# Reshaping a minibinder for a sigma factor

The target is a sigma-70 family RNA polymerase sigma factor from Acidaminococcus.

Target sequence: MGIYYNSYELDLKHQLQHYVEWKVFVENQKEVLNNLRMEISLEPVPKTTKFCFDAGGGGWDKPSQEEMYVSQKDEKEHRYQVKLMQVKQLESQIRILDNCLEALTGTEAQIVKDRFIYGKKWEAVAIGAGCNEKTCRDKAHRAISKMSRMVYAEAGPSQTNLKFFPMGLSVS

Starting binder: SPLRLLRDIIKLIKEGSPLSMFLAKIMANYAERKLDQEKEDSPEIRQMKRILAILKRAIEEWFKKNYSDD

This is the structural model for those sequences.
Amino acid sequence: MGIYYNSYELDLKHQLQHYVEWKVFVENQKEVLNNLRMEISLEPVPKTTKFCFDAGGGGWDKPSQEEMYVSQKDEKEHRYQVKLMQVKQLESQIRILDNCLEALTGTEAQIVKDRFIYGKKWEAVAIGAGCNEKTCRDKAHRAISKMSRMVYAEAGPSQTNLKFFPMGLSVS
Amino acid sequence: SPLRLLRDIIKLIKEGSPLSMFLAKIMANYAERKLDQEKEDSPEIRQMKRILAILKRAIEEWFKKNYSDD
């Protein structure tokens, strides 16, 4: 007798299995963000570009130096904003998972944490919970189903942070 | 710019790790919101929406293939 998880529940299990990794990534990326902010603010201005345009030059005199400087700074600003959005969205998702875990009963939460976050084998999960492995598997499934309804409700996984199912077309 | 977001999504998909694919998912949602805010239906906006649809499908197929039970 197997326990079947639907696609929403599998996505949620996947998130829990990477929960610790995500928390570490977020903290490390906050340092990357600080460094990027410094790099953007300290980027040197090209030394010689202003005089070319004041000469009323033609299009060829649009110095690649100035265009390259603006483009490089704009690219770094884009990288900063993308990283910031990623960190904020991941933090939001972690907070959602934390809220869902708090809404579970103490036993349900312990089983879900032990199995999916801490990676304990079902034997160890059962000892910690004080119930047999079959009961732990059943409780874990019910807990994951409960959490998936808290996260996905009528909106489904295609919403702002867990998106999808447009269509069954392969990448060509 | 939405075009740079699409480029970044492609890079994340090529990397293909669980984290990079989840980040690609996040970025695809963001790119979709930005493109939906465009009132003008220019050929460039339509092309970017088509590209995004292809990328979203690739991400979805990756998760379908890589979801696993313990």

All structures and binding outcomes here are computer predictions, not measurements.

## The tail and helix 3

The first step puts proline in place of the binder's Leu3 and glutamine in place of Asp69. This is expected to help, and becomes the working design. Position 3 makes no lasting contact either way. Asp69 only grazes the target, whereas Gln69 rests against target Tyr4 and hydrogen-bonds to the Tyr5 backbone, making it the likelier contributor.

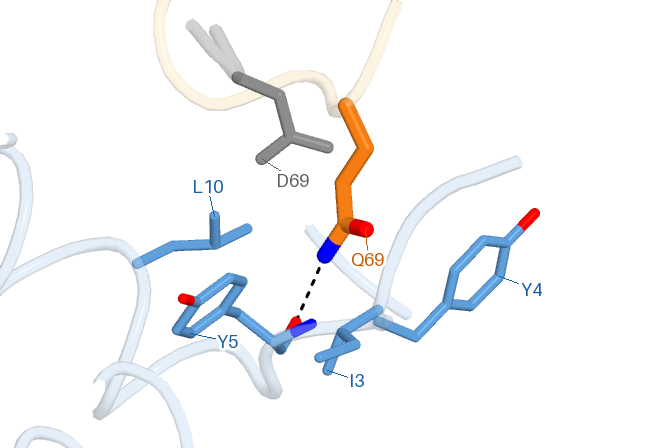
Glutamine (orange) in place of Asp69 (gray, overlaid on the new pose), with target Ile3, Tyr4, Tyr5 and Leu10 (blue). Each close-up shows one of several predicted models, with close polar atoms joined by dashes; only those that persist from model to model count as bonds in the text.

Asparagine in place of Ile51 and alanine in place of Leu55 are predicted to be neutral, so the working design stands. Neither position engages the target, and new tail contacts with target Lys13 and Trp122 bring no evident advantage.

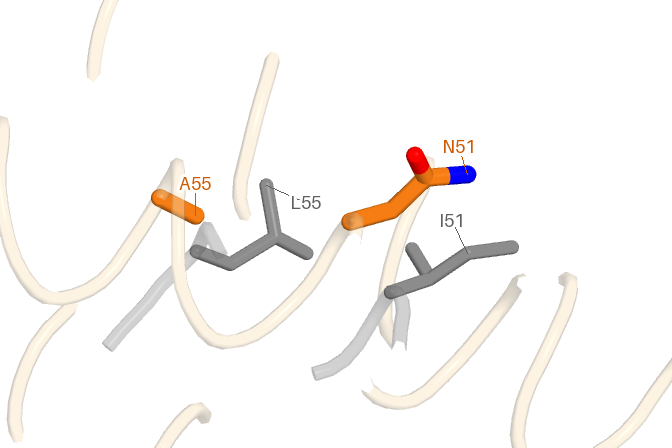
Asparagine in place of Ile51 and alanine in place of Leu55, with no target residue nearby.

Next come lysine in place of Arg33, arginine in place of Ile59 and arginine in place of Lys65. The modelled interaction gets weaker. Only position 59 touches the target, trading Phe164 for Phe165. A compact hydrocarbon may suit this aromatic patch better than a long, charged side chain.

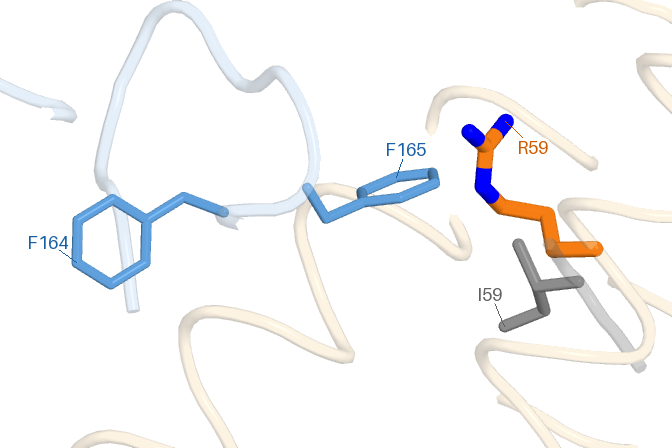
Arginine in place of Ile59, with target Phe164 and Phe165.

## Helix 2 and its neighbors

Tryptophan in place of Asp8, leucine in place of Lys25 and tryptophan in place of Lys64 are predicted to be severely damaging. No reliable bound arrangement emerges. Previously, Asp8 hydrogen-bonds to target His78 and Lys25 forms a salt bridge with target Asp11; removing these polar anchors is a plausible cause.

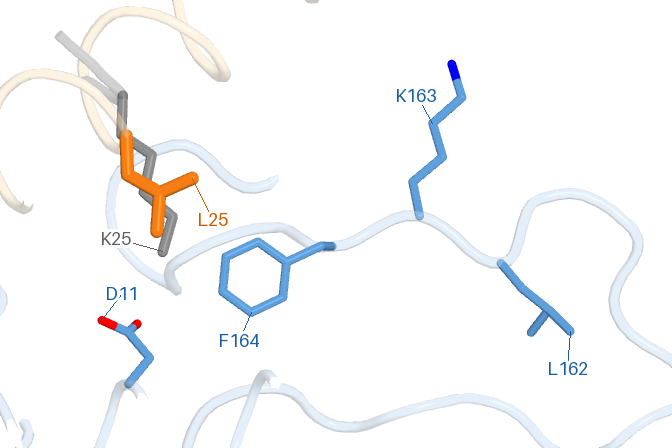
Leucine in place of Lys25, with target Asp11, Leu162, Lys163 and Phe164.

With tryptophan in place of Lys25 and isoleucine in place of Lys64, the design is a poorer predicted binder. It repositions, with Trp25 against target Pro166 and Ile64 against target Met167. This nonpolar packing apparently cannot replace the charge pairing with target Asp11.

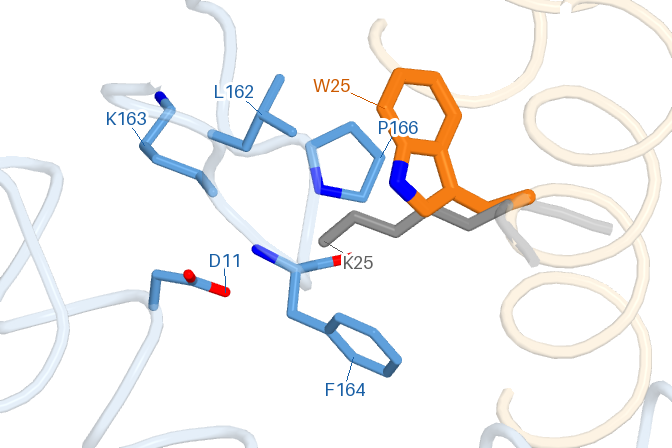
Tryptophan in place of Lys25, with target Asp11, Phe164 and Pro166.

Tyrosine in place of Phe22 and arginine in place of Tyr67 are predicted to be beneficial, and both are kept. Tyr22 retains ring contact with target Trp22 and adds a hydrogen bond to Asn161. Position 67 moves from target His14 to Leu10 and hydrogen-bonds to the Ser7 backbone, while the tail gains bonds to target Lys13 and Trp122. Either replacement could be responsible.

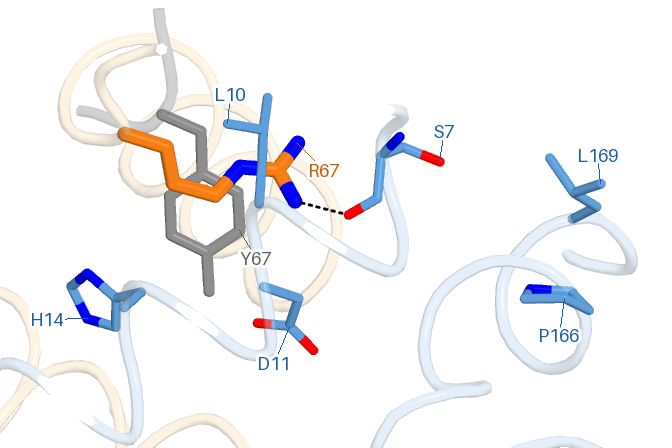
Arginine in place of Tyr67, with target Ser7, Leu10, Asp11 and His14.

Tryptophan in place of Arg7, with phenylalanine in place of Met27, is expected to hurt greatly. The binder's placement becomes uncertain. Tryptophan cannot reproduce Arg7's salt bridge to target Glu75, and a rigid ring may fit poorly where flexible methionine meets target Val82 and Gln86.

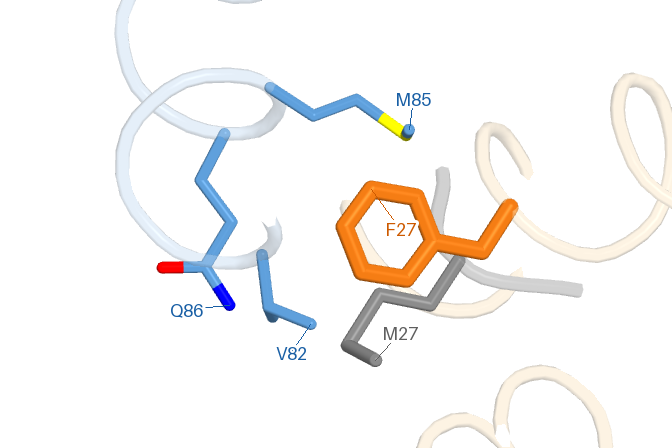
Phenylalanine in place of Met27, with target Val82, Met85 and Gln86.

The next step puts asparagine in place of both Arg4 and Lys25, and tyrosine in place of Met27. The result is a far poorer predicted binder, without a dependable pose. Neutral asparagines cannot sustain Arg4's salt bridges to target Asp74 and Glu75, or Lys25's to target Asp11. Another ring at 27 may compound the loss.

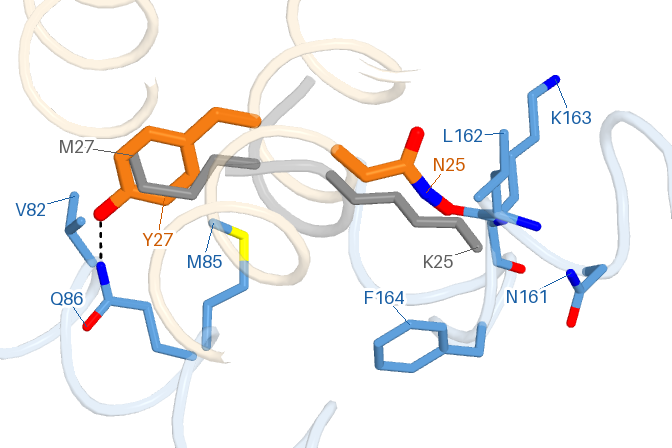
Asparagine in place of Lys25 and tyrosine in place of Met27, with target Val82, Gln86 and Phe164.

Arginine in place of Lys25 now joins asparagine in place of Ile51 and alanine in place of Leu55. The modelled interaction gets stronger, and all three enter the working design. Arg25 keeps lysine's contacts with target Asp11 and Phe164 and also reaches Phe165, while binder Tyr22 gains hydrogen bonds to target His14 and the Gln15 backbone. Given the other pair's earlier neutrality, arginine probably drives the gain: its flat, charged end suits both acids and aromatic rings.

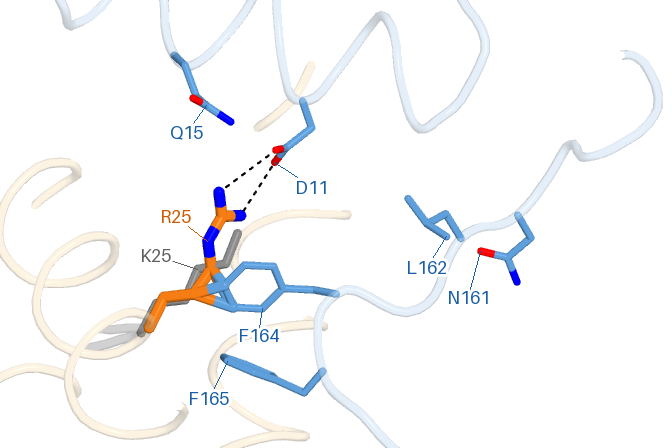
Arginine in place of Lys25, with target Asp11, Phe164 and Phe165.

## Around the target's Phe164 and Phe165

Tyrosine in place of Asn29 and phenylalanine in place of Leu35 are predicted to be deleterious. Asn29 merely brushes the target's phenylalanines; Tyr29 leans on target Pro166, and position 35 stays out of contact. Binder Tyr22 loses its new hydrogen bonds, which may outweigh the added packing.

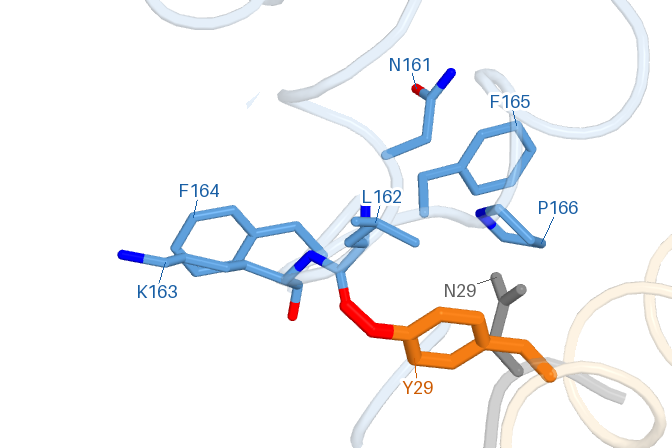
Tyrosine in place of Asn29, with target Phe164, Phe165 and Pro166.

With phenylalanine in place of Arg25 and tryptophan in place of Asp36, the modelled interaction gets much weaker. Position 36 engages nothing on the target. Phe25 lies against target Phe165 and Pro166 but cannot pair with Asp11, again suggesting that packing alone is insufficient here.

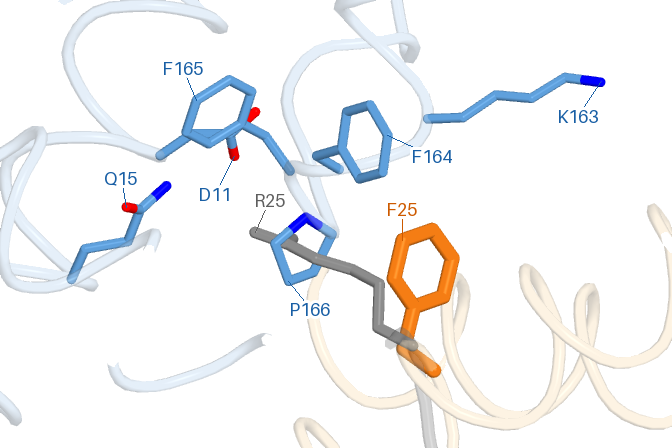
Phenylalanine in place of Arg25, with target Asp11, Phe165 and Pro166.

Lysine in place of Arg25, alongside glycine in place of Ala28, is expected to hurt. The binder shifts, and Lys25 scarcely reaches target Asp11. Since lysine makes that salt bridge in earlier designs, glycine may contribute by loosening helix 2, despite having no target contact.

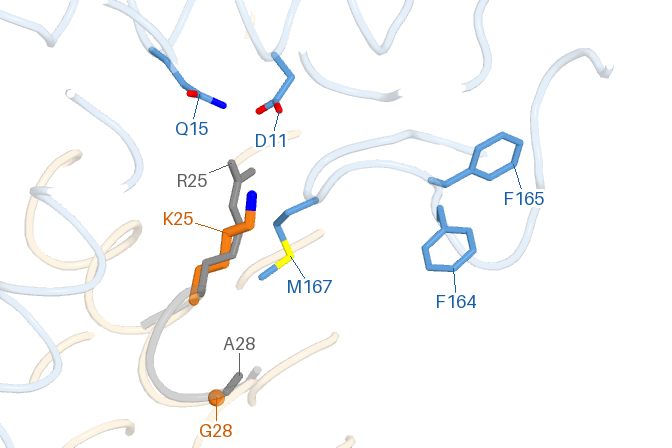
Lysine in place of Arg25 and glycine in place of Ala28, with target Asp11, Phe164 and Phe165.

Threonine in place of Ser1, glycine in place of Leu35 and valine in place of Ile59 are predicted to be highly deleterious. Position 1 still skims target His78, but the shorter Val59 loses target Phe164 and the pose changes. Both that lost packing and a helix-destabilizing glycine away from the interface could matter.

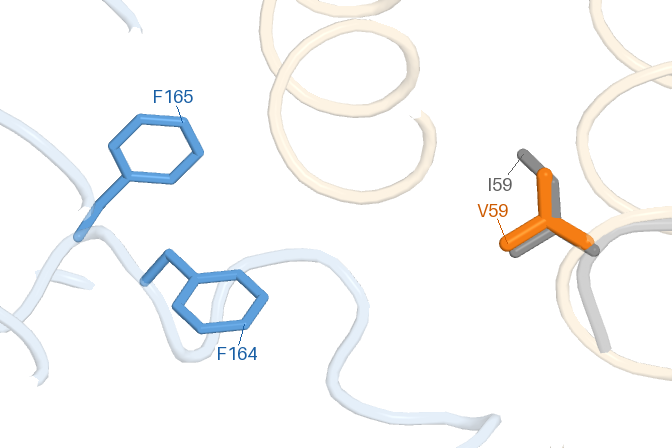
Valine in place of Ile59, with target Phe164 and Phe165.

## Along the target's helices

Methionine in place of Arg4, lysine in place of Tyr22 and leucine in place of Arg67 give a much poorer predicted binder. In the altered pose, Met4 and Leu67 preserve packing but forfeit salt bridges to target Asp74, Glu75 and Asp11. Lys22 still touches target Trp22 and bonds to Gln93, but leaves His14, Gln15 and His18. These losses cannot be weighed separately.

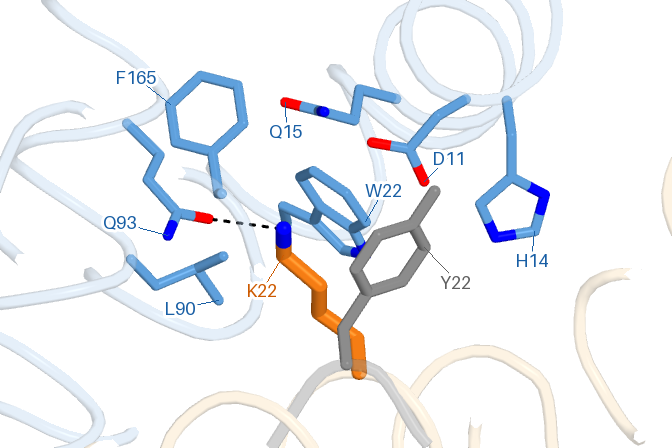
Lysine in place of Tyr22, with target His14, Gln15, Trp22, Leu90 and Gln93.

Leucine in place of Arg7 and glutamine in place of Asp70 are predicted to be damaging. The binder moves, with position 7 losing target Glu75 and position 70 losing its bonds to target Arg115 and Trp122. Relieving Arg7's possible repulsion from target Arg79 apparently does not compensate.

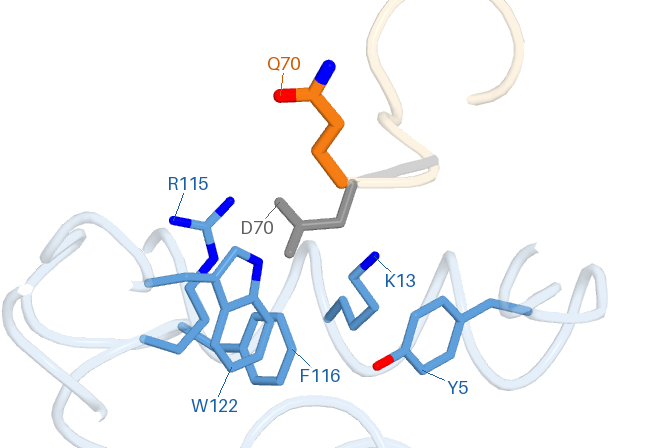
Glutamine in place of Asp70, with target Lys13, Arg115, Phe116 and Trp122.

Valine in place of Leu19, with lysine in place of Tyr22, is expected to hurt severely. No trustworthy pose results, so any explanation is tentative. Valine may fall short of target Phe25, which leucine touches, and lysine lacks the ring that fits among target His14, His18 and Trp22.

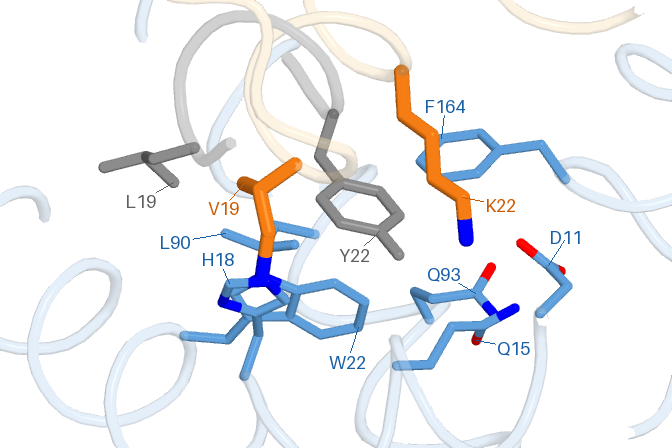
Lysine in place of Tyr22 and valine in place of Leu19, with target Gln15, His18 and Trp22.

Tryptophan in place of Asp8 and lysine in place of Leu23 make the modelled interaction far weaker. Again the binder cannot be placed reliably. Tryptophan removes the acid that bonds to target His78 and Arg79, while lysine introduces charge where leucine meets target Phe25 and Gln86. Either could be costly.

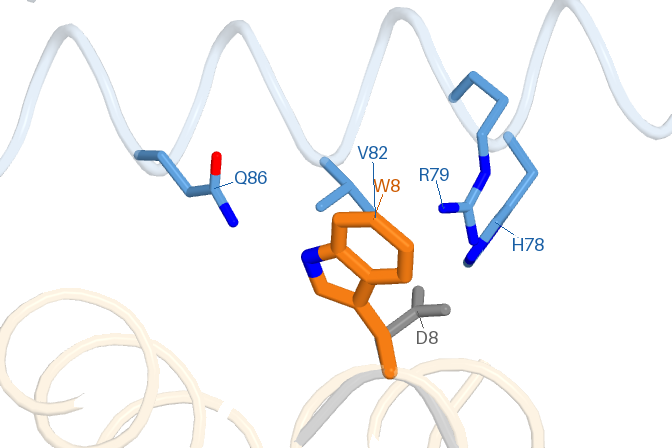
Tryptophan in place of Asp8, overlaid on the earlier pose, with target His78, Arg79, Val82 and Gln86.

Phenylalanine in place of Leu5 and alanine in place of Pro18 yield a poorer predicted binder. Phe5 turns a glancing contact into packing against target Val82 and Met85, and Ala18 still meets target His18. However, binder Tyr22 loses its hydrogen bonds to target His14 and Gln15, perhaps outweighing the local gain.

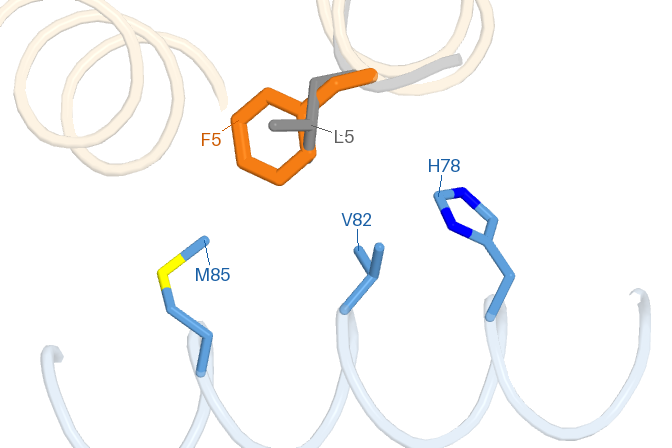
Phenylalanine in place of Leu5, with target His78, Val82 and Met85.

## The whole interface

The best design is the one that introduces Arg25, a far better predicted binder than the start. It also carries Pro3, Tyr22, Asn51, Ala55, Arg67 and Gln69.

Final sequence: SPPRLLRDIIKLIKEGSPLSMYLARIMANYAERKLDQEKEDSPEIRQMKRNLAIAKRAIEEWFKKNRSQD

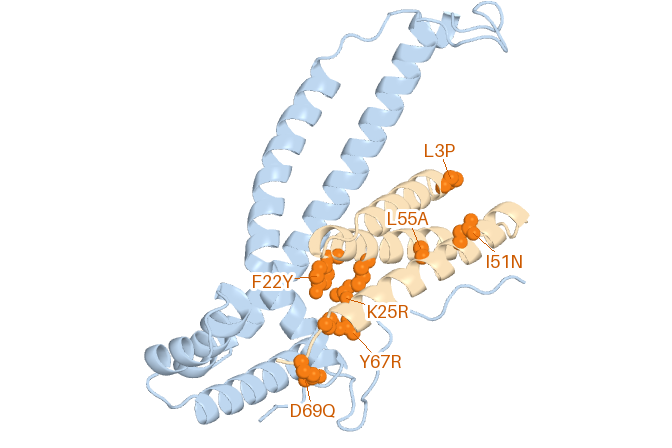
The final complex, with the target pale blue, the binder pale orange and changed side chains as orange spheres.

The predictions favor a hydrogen-bonding aromatic at binder position 22, beside target His14 and Trp22, and arginine at 25, spanning target Asp11, Phe164 and Phe165. Binder Leu19, Leu23, Met27 and Ile59 supply nonpolar packing, as do the untested Ile26, Tyr30 and Phe63.

Around this core, they favor complementary charges: binder Arg4 and Arg7 against the target's Asp74–Glu75 patch, Asp8 against target Arg79, Arg67 against target Asp11, and Asp70 against target Arg115. Binder Gln69 adds a hydrogen bond to the target's backbone.

They disfavor trading these salt bridges for hydrophobic bulk, and caution against lysine at 22 or 23, rings at 27, shorter side chains at 19 or 59, and glycine in helix 2, although each warning rests on replacements made in combination.